Engineer: What are we starting from, and how does it sit?

The target is the Bkd operon transcriptional regulator from Pseudomonadota: MSRETPKDLDRTDWRILDHLQKDGAATAAEVAERVGLSQSPCWRRIQRLEGMGVIRRRVALLDRKRLGLNVLIFSHVKLEAHSGDRLEEFRDAIRRIPEVQECFVLMGQVDFLLRIVAADIEAYEKLFFEKLSKLPGVREINSMIAVSAMKETTELPLPMP

The starting design is a 63-residue minibinder: GVTILIEESGDRVYAKVTFESKSGFRLILQLFVRKSHPDFKKLERGFFRMARRFKELDEEERR

The predicted pose of the binder on its target:
């Protein structure tokens, strides 16, 4: 069986996705009421969207500052020039560090941008010296503390009628 | 070695600490913040705490 692609999404599918990205706990009945469907067709559309992988999973969004995770750090990590065979080791090490929320490959094969959360700078210091500075193949870590978040959102800009 | 740069311009503070090992490994921490920021003193303390750790690392390398 072939999976459907985003090209096969109709206006109602997009409206379902837009609602669910804002309220992932919404039931099929609640979504149906919002988009003008009866419950059964809406449920089937949601199941299909989940089966396609367009809806990856439904989770609660947490407020990190209310939970005491007050520091956001962006670190640019450069690996040694001949670290191609160490890249797998680096990826595995990063995956084991829960404070590292995101890791992006930048331009070049050995440049990464990490998004890191920590309770405070003291916690970041501990993480930095115990784990980040010991990442395999690292030649440079340049960390910048984000002093405020002007905008943080999980909402994707969907094509809405 | 360890280099610390502090630049102030009115309400703005830019702080940077760099450790560079003998082999060329580099650690850098940067903070760019307004003095009026509600967490300024906390951020400043954290920066200098990290700078002290960089200096300790440098001293350990020179042992």
């Amino acid at each position: 069986m072939s999976r459907e692609t985003p090209k096969d999404l109709d206006r109602t599918d997009w409206r379902i996705l837009d609602h669910l990205q804002k309220d992932g706990a919404a039931t099929a009945a609640e979504v149906a009421e919002r988009v003008g469907l009866s419950q059964s067709p809406c449920w089937r559309r949601i199941q299909r969207l989940e089966g396609m992988g367009v809806i990856r999973r439904r989770v609660a969004l947490l407020d990190r500052k209310r939970l005491g995770l007050n520091v956001l750090i962006f670190s640019h990590v450069k690996l040694e020039a001949h670290s191609g065979d160490r890249l797998e080791e680096f990826r595995d090490a990063i995956r084991r560090i829960p404070e590292v929320q995101e890791c992006f490959v930048l331009m070049g094969q050995v440049d990464f941008l990490l998004r890191i959360v920590a309770a405070d700078i003291e916690a970041y210091e501990k993480l930095f010296f115990e784990k980040l500075s010991k990442l395999p193949g690292v030649r440079e870590i340049n960390s910048m503390i984000a002093v405020s978040a002007m905008k943080e959102t999980t909402e994707l800009p969907l094509p809405m009628p | 070695g360890v280099t610390i740069l502090i630049e102030e311009s009115g309400d703005r503070v830019y702080a940077k600490v760099t450790f560079e090992s003998k082999s060329g490994f580099r650690l850098i921490l940067q903070l760019f913040v307004r003095k009026s920021h509600p967490d300024f003193k906390k951020l400043e303390r954290g920066f200098f705490r990290m700078a002290r750790r960089f200096k300790e690392l440098d001293e350990e390398e020179r042992r």

Analyst: The structures and binding effects, however believable, are all computed rather than measured. The binder's third strand pairs with a target strand, using backbone hydrogen bonds from Arg26, Ile28 and Gln30 to target Arg139, Ile141, Ser143 and Ile145. The binder's helix lays Leu43, Met50 and Phe54 against a hydrophobic patch that includes target Ile121, Tyr124, Phe128 and Phe129. Throughout, residues numbered above 63 are the target's, and the rest are the binder's.

Engineer: What does Leu27Trp/Leu43Tyr/Phe47Tyr/Met50Phe do?

Analyst: Predicted affinity rises, and this mutant becomes the parent sequence. On the strand, Trp27 keeps leucine's contacts with target Phe128 and Ile141 and adds Phe129 and Ser133. On the helix, Phe50 meets Tyr124, Glu125, Phe128 and Phe129 as methionine does, Tyr43 keeps the same partners, and Tyr47 only grazes the target. Larger rings plausibly suit this aromatic patch, though no edit can take the credit alone.

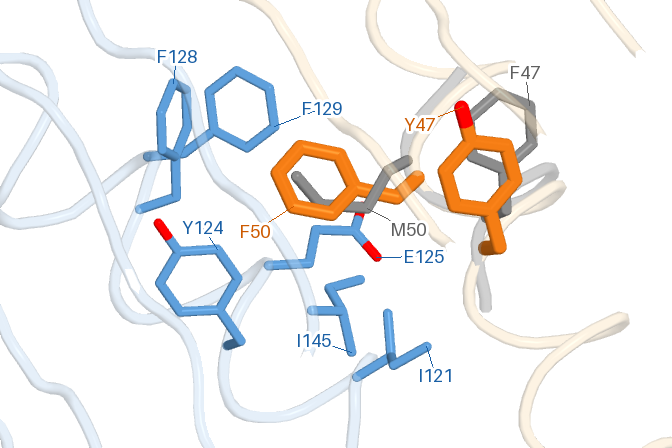
Met50Phe/Phe47Tyr, with old side chains gray and new ones orange, beside target residues in blue, including Ile121, Tyr124, Phe128 and Phe129. Each close-up shows one of several predicted models, with close polar atoms joined by dashes; some don't hold up in repeat predictions, and the text doesn't count them.

Engineer: And Ile28Ser/Leu29His/Gly46Tyr/Arg49Tyr?

Analyst: Computed binding goes down sharply. Tyr46 gains contacts with target Val71, Ile121 and Ile145, but Tyr49 gives up arginine's salt bridges, and Gln30 loses its backbone bond to Ile145. Bulk at 46 or a polar ring at 29 may disturb the strand pairing.

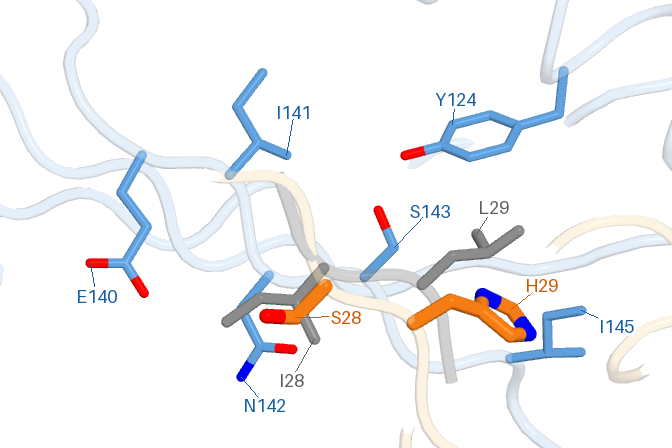
Ile28Ser/Leu29His beside target Ile141, Asn142, Ser143 and Ile145.

Engineer: What about Arg49Ser alone, on the helix?

Analyst: Predicted binding is essentially unchanged, so the parent sequence stays. Salt bridges to target Glu122 and Glu125 give way to a hydrogen bond with Glu125, suggesting that this positive charge is dispensable.

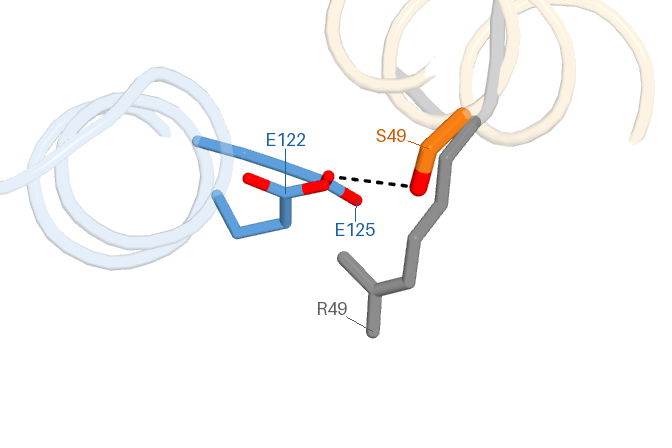
Arg49Ser with target Glu122 and Glu125.

Engineer: How does Gly24Lys/Phe25Ile/Leu31Phe/Tyr47Gln fare?

Analyst: It is less likely to bind, by the model. Ile25 only brushes target Val138 and Arg139, where phenylalanine rests, while Lys24 and Gln47 make little or no contact. Phe31 still meets Ile145, but Val33 and His37 let go of Val147, so that end of the interface may be loosening.

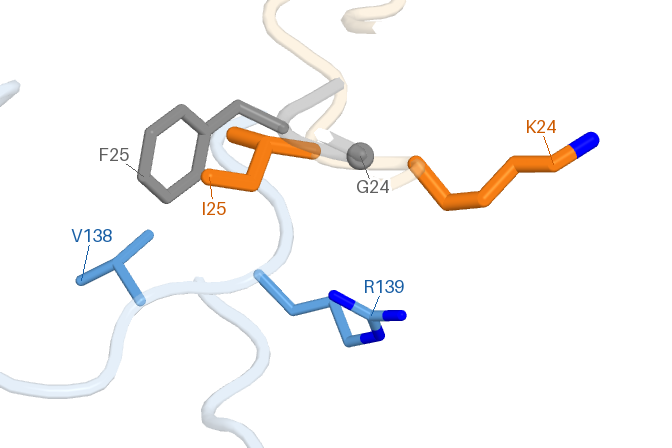
Phe25Ile/Gly24Lys near target Val138 and Arg139.

Engineer: What happens with Trp27Tyr/Leu29Gly/Phe32Trp/Tyr43Phe?

Analyst: Predicted affinity is much lower. Tyr27 reaches target Ser143 but loses Phe129 and Ser133, and Gly29 has no side chain to cover Ile145. Phe43 picks up Ile145, while Trp32 hardly engages. Glycine's flexibility could also destabilize the pairing strand.

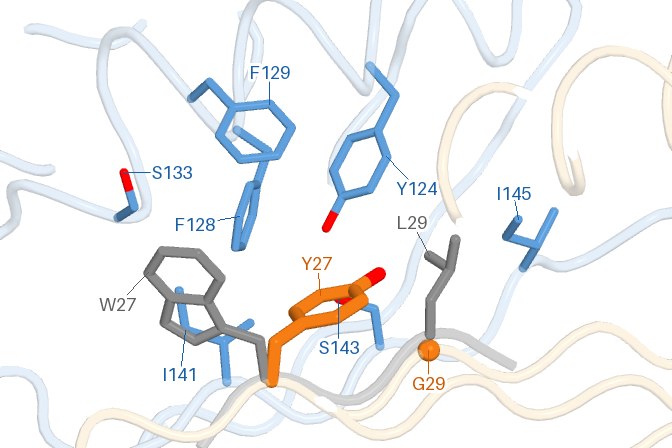
Trp27Tyr/Leu29Gly with target Phe128, Phe129, Ser133, Ile141 and Ile145.

Engineer: And Phe32Pro, late in that strand?

Analyst: Predicted binding is reduced. Phenylalanine only skims target Val147, whereas proline sits against Met144, so side-chain contacts don't explain the drop. Proline's constrained backbone may fit the strand poorly here.

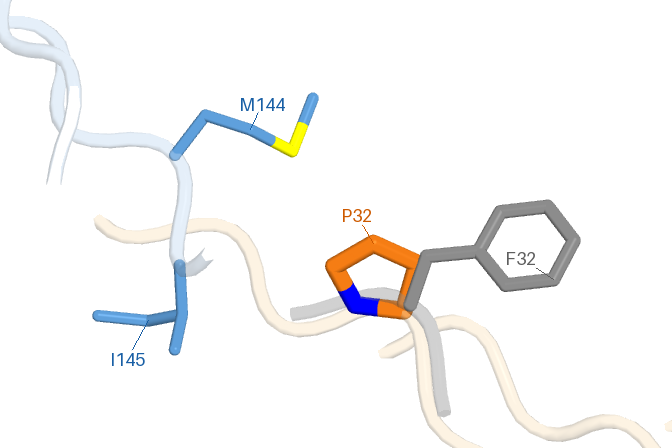
Phe32Pro beside target Met144 and Ile145.

Engineer: What does Leu57Ala do, toward the helix's end?

Analyst: Computed binding holds about level. Alanine no longer reaches target Phe129, and elsewhere Trp27 loses Ile141 and His37 loses Val147. The leucine appears nonessential, though the parent sequence keeps it.

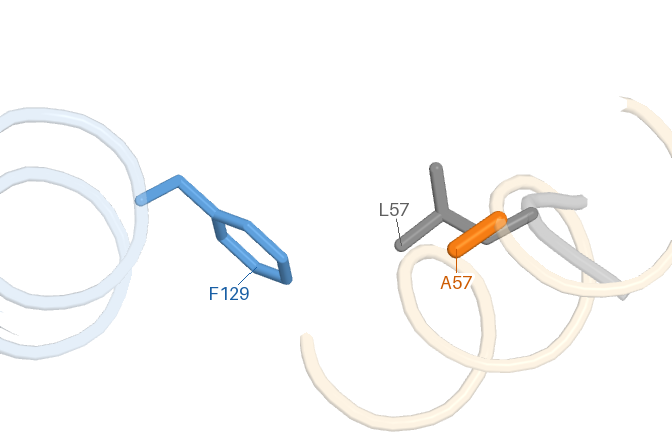
Leu57Ala with target Phe129.

Engineer: How about Arg12Leu/Phe25Pro/Leu29Tyr/Arg34Lys?

Analyst: Predicted affinity is about the same, and the edits are not kept. Positions 12 and 34 have no lasting target contact, and Pro25 largely withdraws from Val138 and Arg139. Tyr29 covers Ile145 as leucine does, so a ring seems tolerable there, at least in this combination.

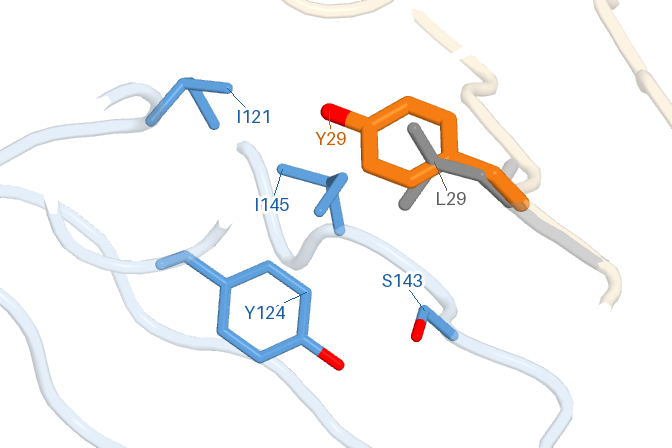
Leu29Tyr among target Ile121, Tyr124, Ser143 and Ile145.

Engineer: And His37Phe, in the loop before the helix?

Analyst: Predicted affinity falls. Both rings lie against target Val147, but phenylalanine cannot make histidine's hydrogen bond to its backbone. That may contribute, although Leu57Ala loses the same bond without evident cost.

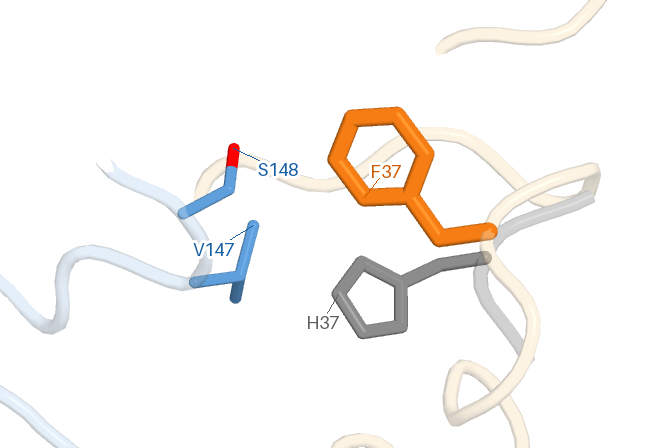
His37Phe beside target Val147 and Ser148.

Engineer: What comes of Ile28Thr/Gln30Glu/Arg49Gln/Phe50Asp?

Analyst: This mutant is far less likely to bind, by the model. It cannot be placed reliably on the target, so there are no new contacts to read. Plausibly, aspartate is a poor substitute for a ring lying among aromatic residues and beside acidic Glu125, but the other edits may matter too.

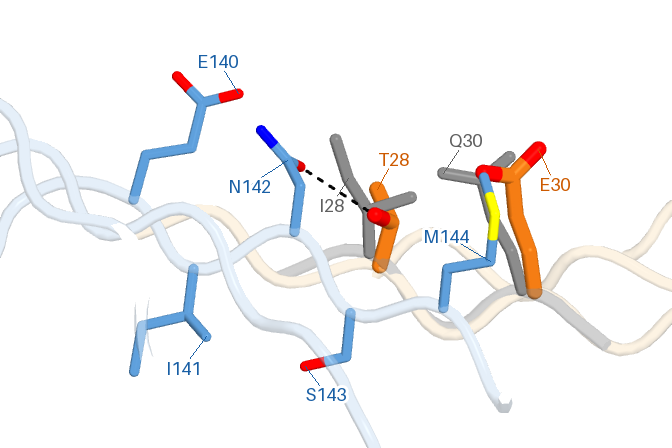
Ile28Thr/Gln30Glu with target Glu140 through Met144.

Engineer: What if Tyr43Leu restores the starting residue?

Analyst: Predicted binding hardly moves, and tyrosine stays. Either side chain contacts target Ile121 and Val147, so hydrophobic bulk appears sufficient. The first mutant's gain therefore probably owes more to its other edits.

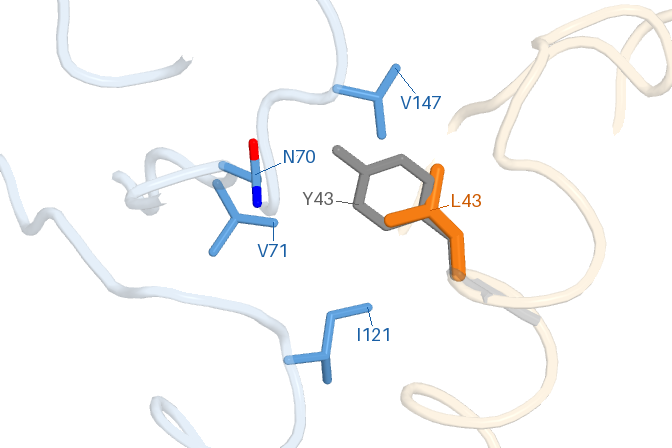
Tyr43Leu near target Asn70, Val71, Ile121 and Val147.

Engineer: And Leu29Met, in the middle of the pairing strand?

Analyst: Computed binding goes down. Methionine keeps target Ile145 and adds Tyr124 and Ser143, so the contacts don't account for it. Its flexible chain may cost more to hold in place than leucine or tyrosine.

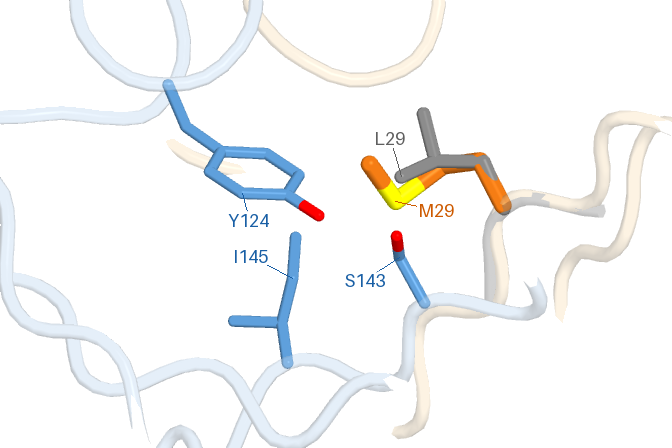
Leu29Met with target Tyr124, Ser143 and Ile145.

Engineer: What about Phe25Lys, early in that strand?

Analyst: Predicted binding is improved, making this the parent sequence. Phenylalanine rests against target Val138 and Arg139, while lysine donates a hydrogen bond to the backbone of Val138. That bond may secure this end of the pairing, something the isoleucine and proline side chains cannot offer.

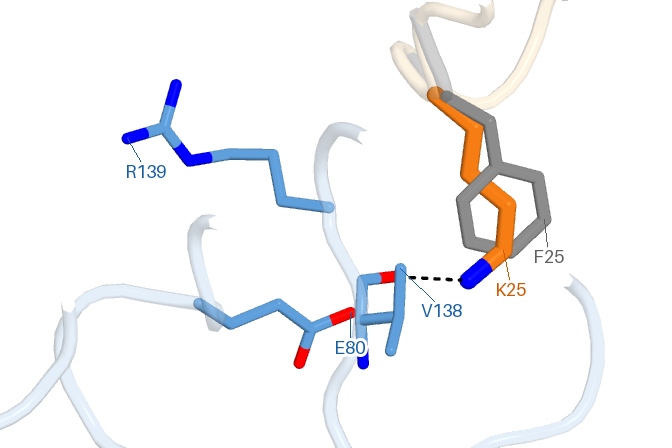
Phe25Lys near target Glu80, Val138 and Arg139.

Engineer: How does Val17Ala/Lys25Leu/Trp27Leu/Phe40Tyr compare with it?

Analyst: Its predicted affinity is lower. Leu25 trades the hydrogen bond for nonpolar contact, and Leu27 keeps target Phe128 and Ile141 but lacks tryptophan's reach to Ser133, Val138 and Glu140. Both losses could matter. Positions 17 and 40 lie off the interface, though they might affect the binder's fold.

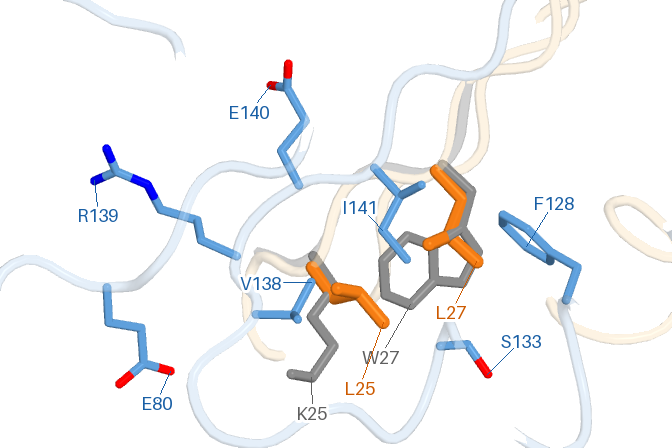
Trp27Leu/Lys25Leu with target Phe128, Ser133, Val138 and Ile141.

Engineer: And Leu29Asn/Arg49Pro/Phe50Ile/Phe54Tyr?

Analyst: Predicted affinity falls steeply. Ile50 retains only target Glu125, losing Ile121, Tyr124, Phe128 and Phe129, and polar Asn29 scarcely reaches Ile145. Tyr54 still meets Phe129. Pro49 leaves Glu122 and may distort the helix, where Arg53 loses its salt bridge to Glu125. Lost hydrophobic cover probably contributes as well.

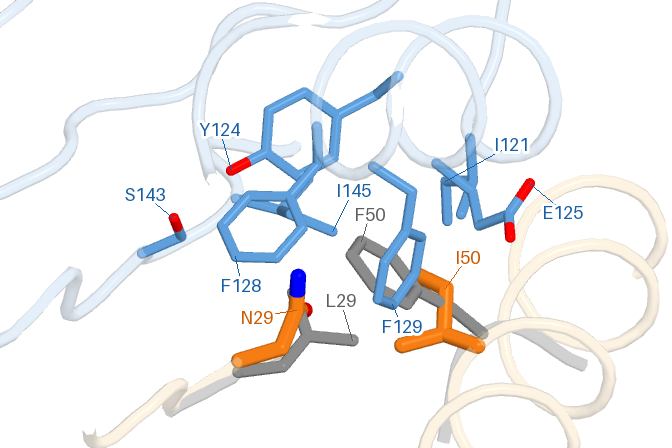
Phe50Ile/Leu29Asn among target Ile121, Tyr124, Phe128, Phe129 and Ile145.

Engineer: What does Arg26Val/Tyr43Gln/Arg49His/Leu57Gln do?

Analyst: Predicted binding is greatly reduced. Val26 keeps the backbone bonds but forfeits the salt bridge to target Glu140. Gln43 loses Ile145, Gln57 mostly leaves Phe129, and contacts with Val147 thin out. His49 bonds to Glu125 and Lys42 gains a salt bridge to Asp120, but these apparently cannot offset the lost charge pair and hydrophobic surface.

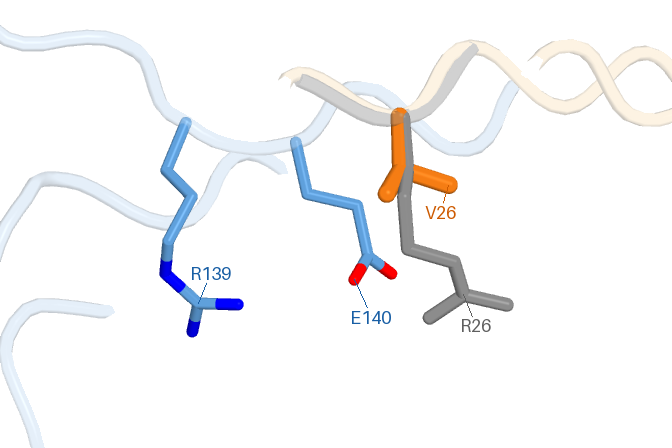
Arg26Val beside target Arg139 and Glu140.

Engineer: Which design comes out best overall?

Analyst: The one carrying Phe25Lys/Leu27Trp/Leu43Tyr/Phe47Tyr/Met50Phe. Its predicted affinity is far higher than the starting design's, and its interface is modelled with confidence.

Its sequence is: GVTILIEESGDRVYAKVTFESKSGKRWILQLFVRKSHPDFKKYERGYFRFARRFKELDEEERR

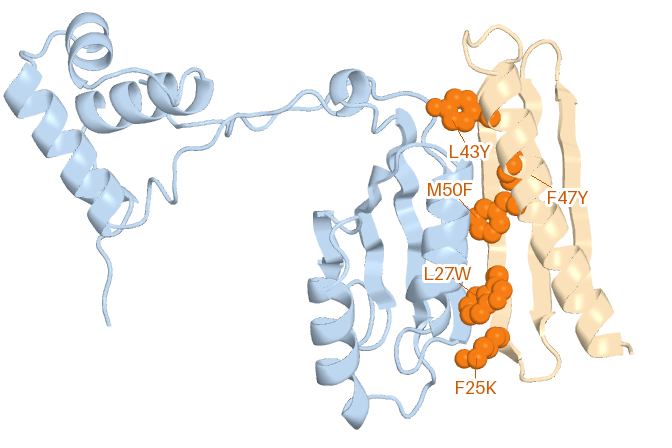
The whole final complex, with the target pale blue, the binder pale orange and side chains that differ from the start as orange spheres.

Engineer: So what does this target want from a binder?

Analyst: The predictions favor a strand paired with target Arg139 through Ile145 by binder positions 26, 28 and 30, with a helix covering the neighbouring hydrophobic patch. Lysine at 25, bonding to the target backbone, is the only gain traced to a single edit. Large aromatics at 27 and 50, around target Phe128, and arginine at 26, facing Glu140, also look favorable, though that evidence comes from combined edits. Leucine suits 29, either leucine or tyrosine serves at 43, and histidine is preferred to phenylalanine at 37. Positions 49 and 57 each tolerate a small side chain.

The predictions disfavor methionine at 29 and proline at 32. They also disfavor combinations that put glycine, asparagine or histidine at 29, aspartate or isoleucine at 50, glutamine at 43, or proline within the helix. Extra contacts alone do not reliably raise predicted affinity.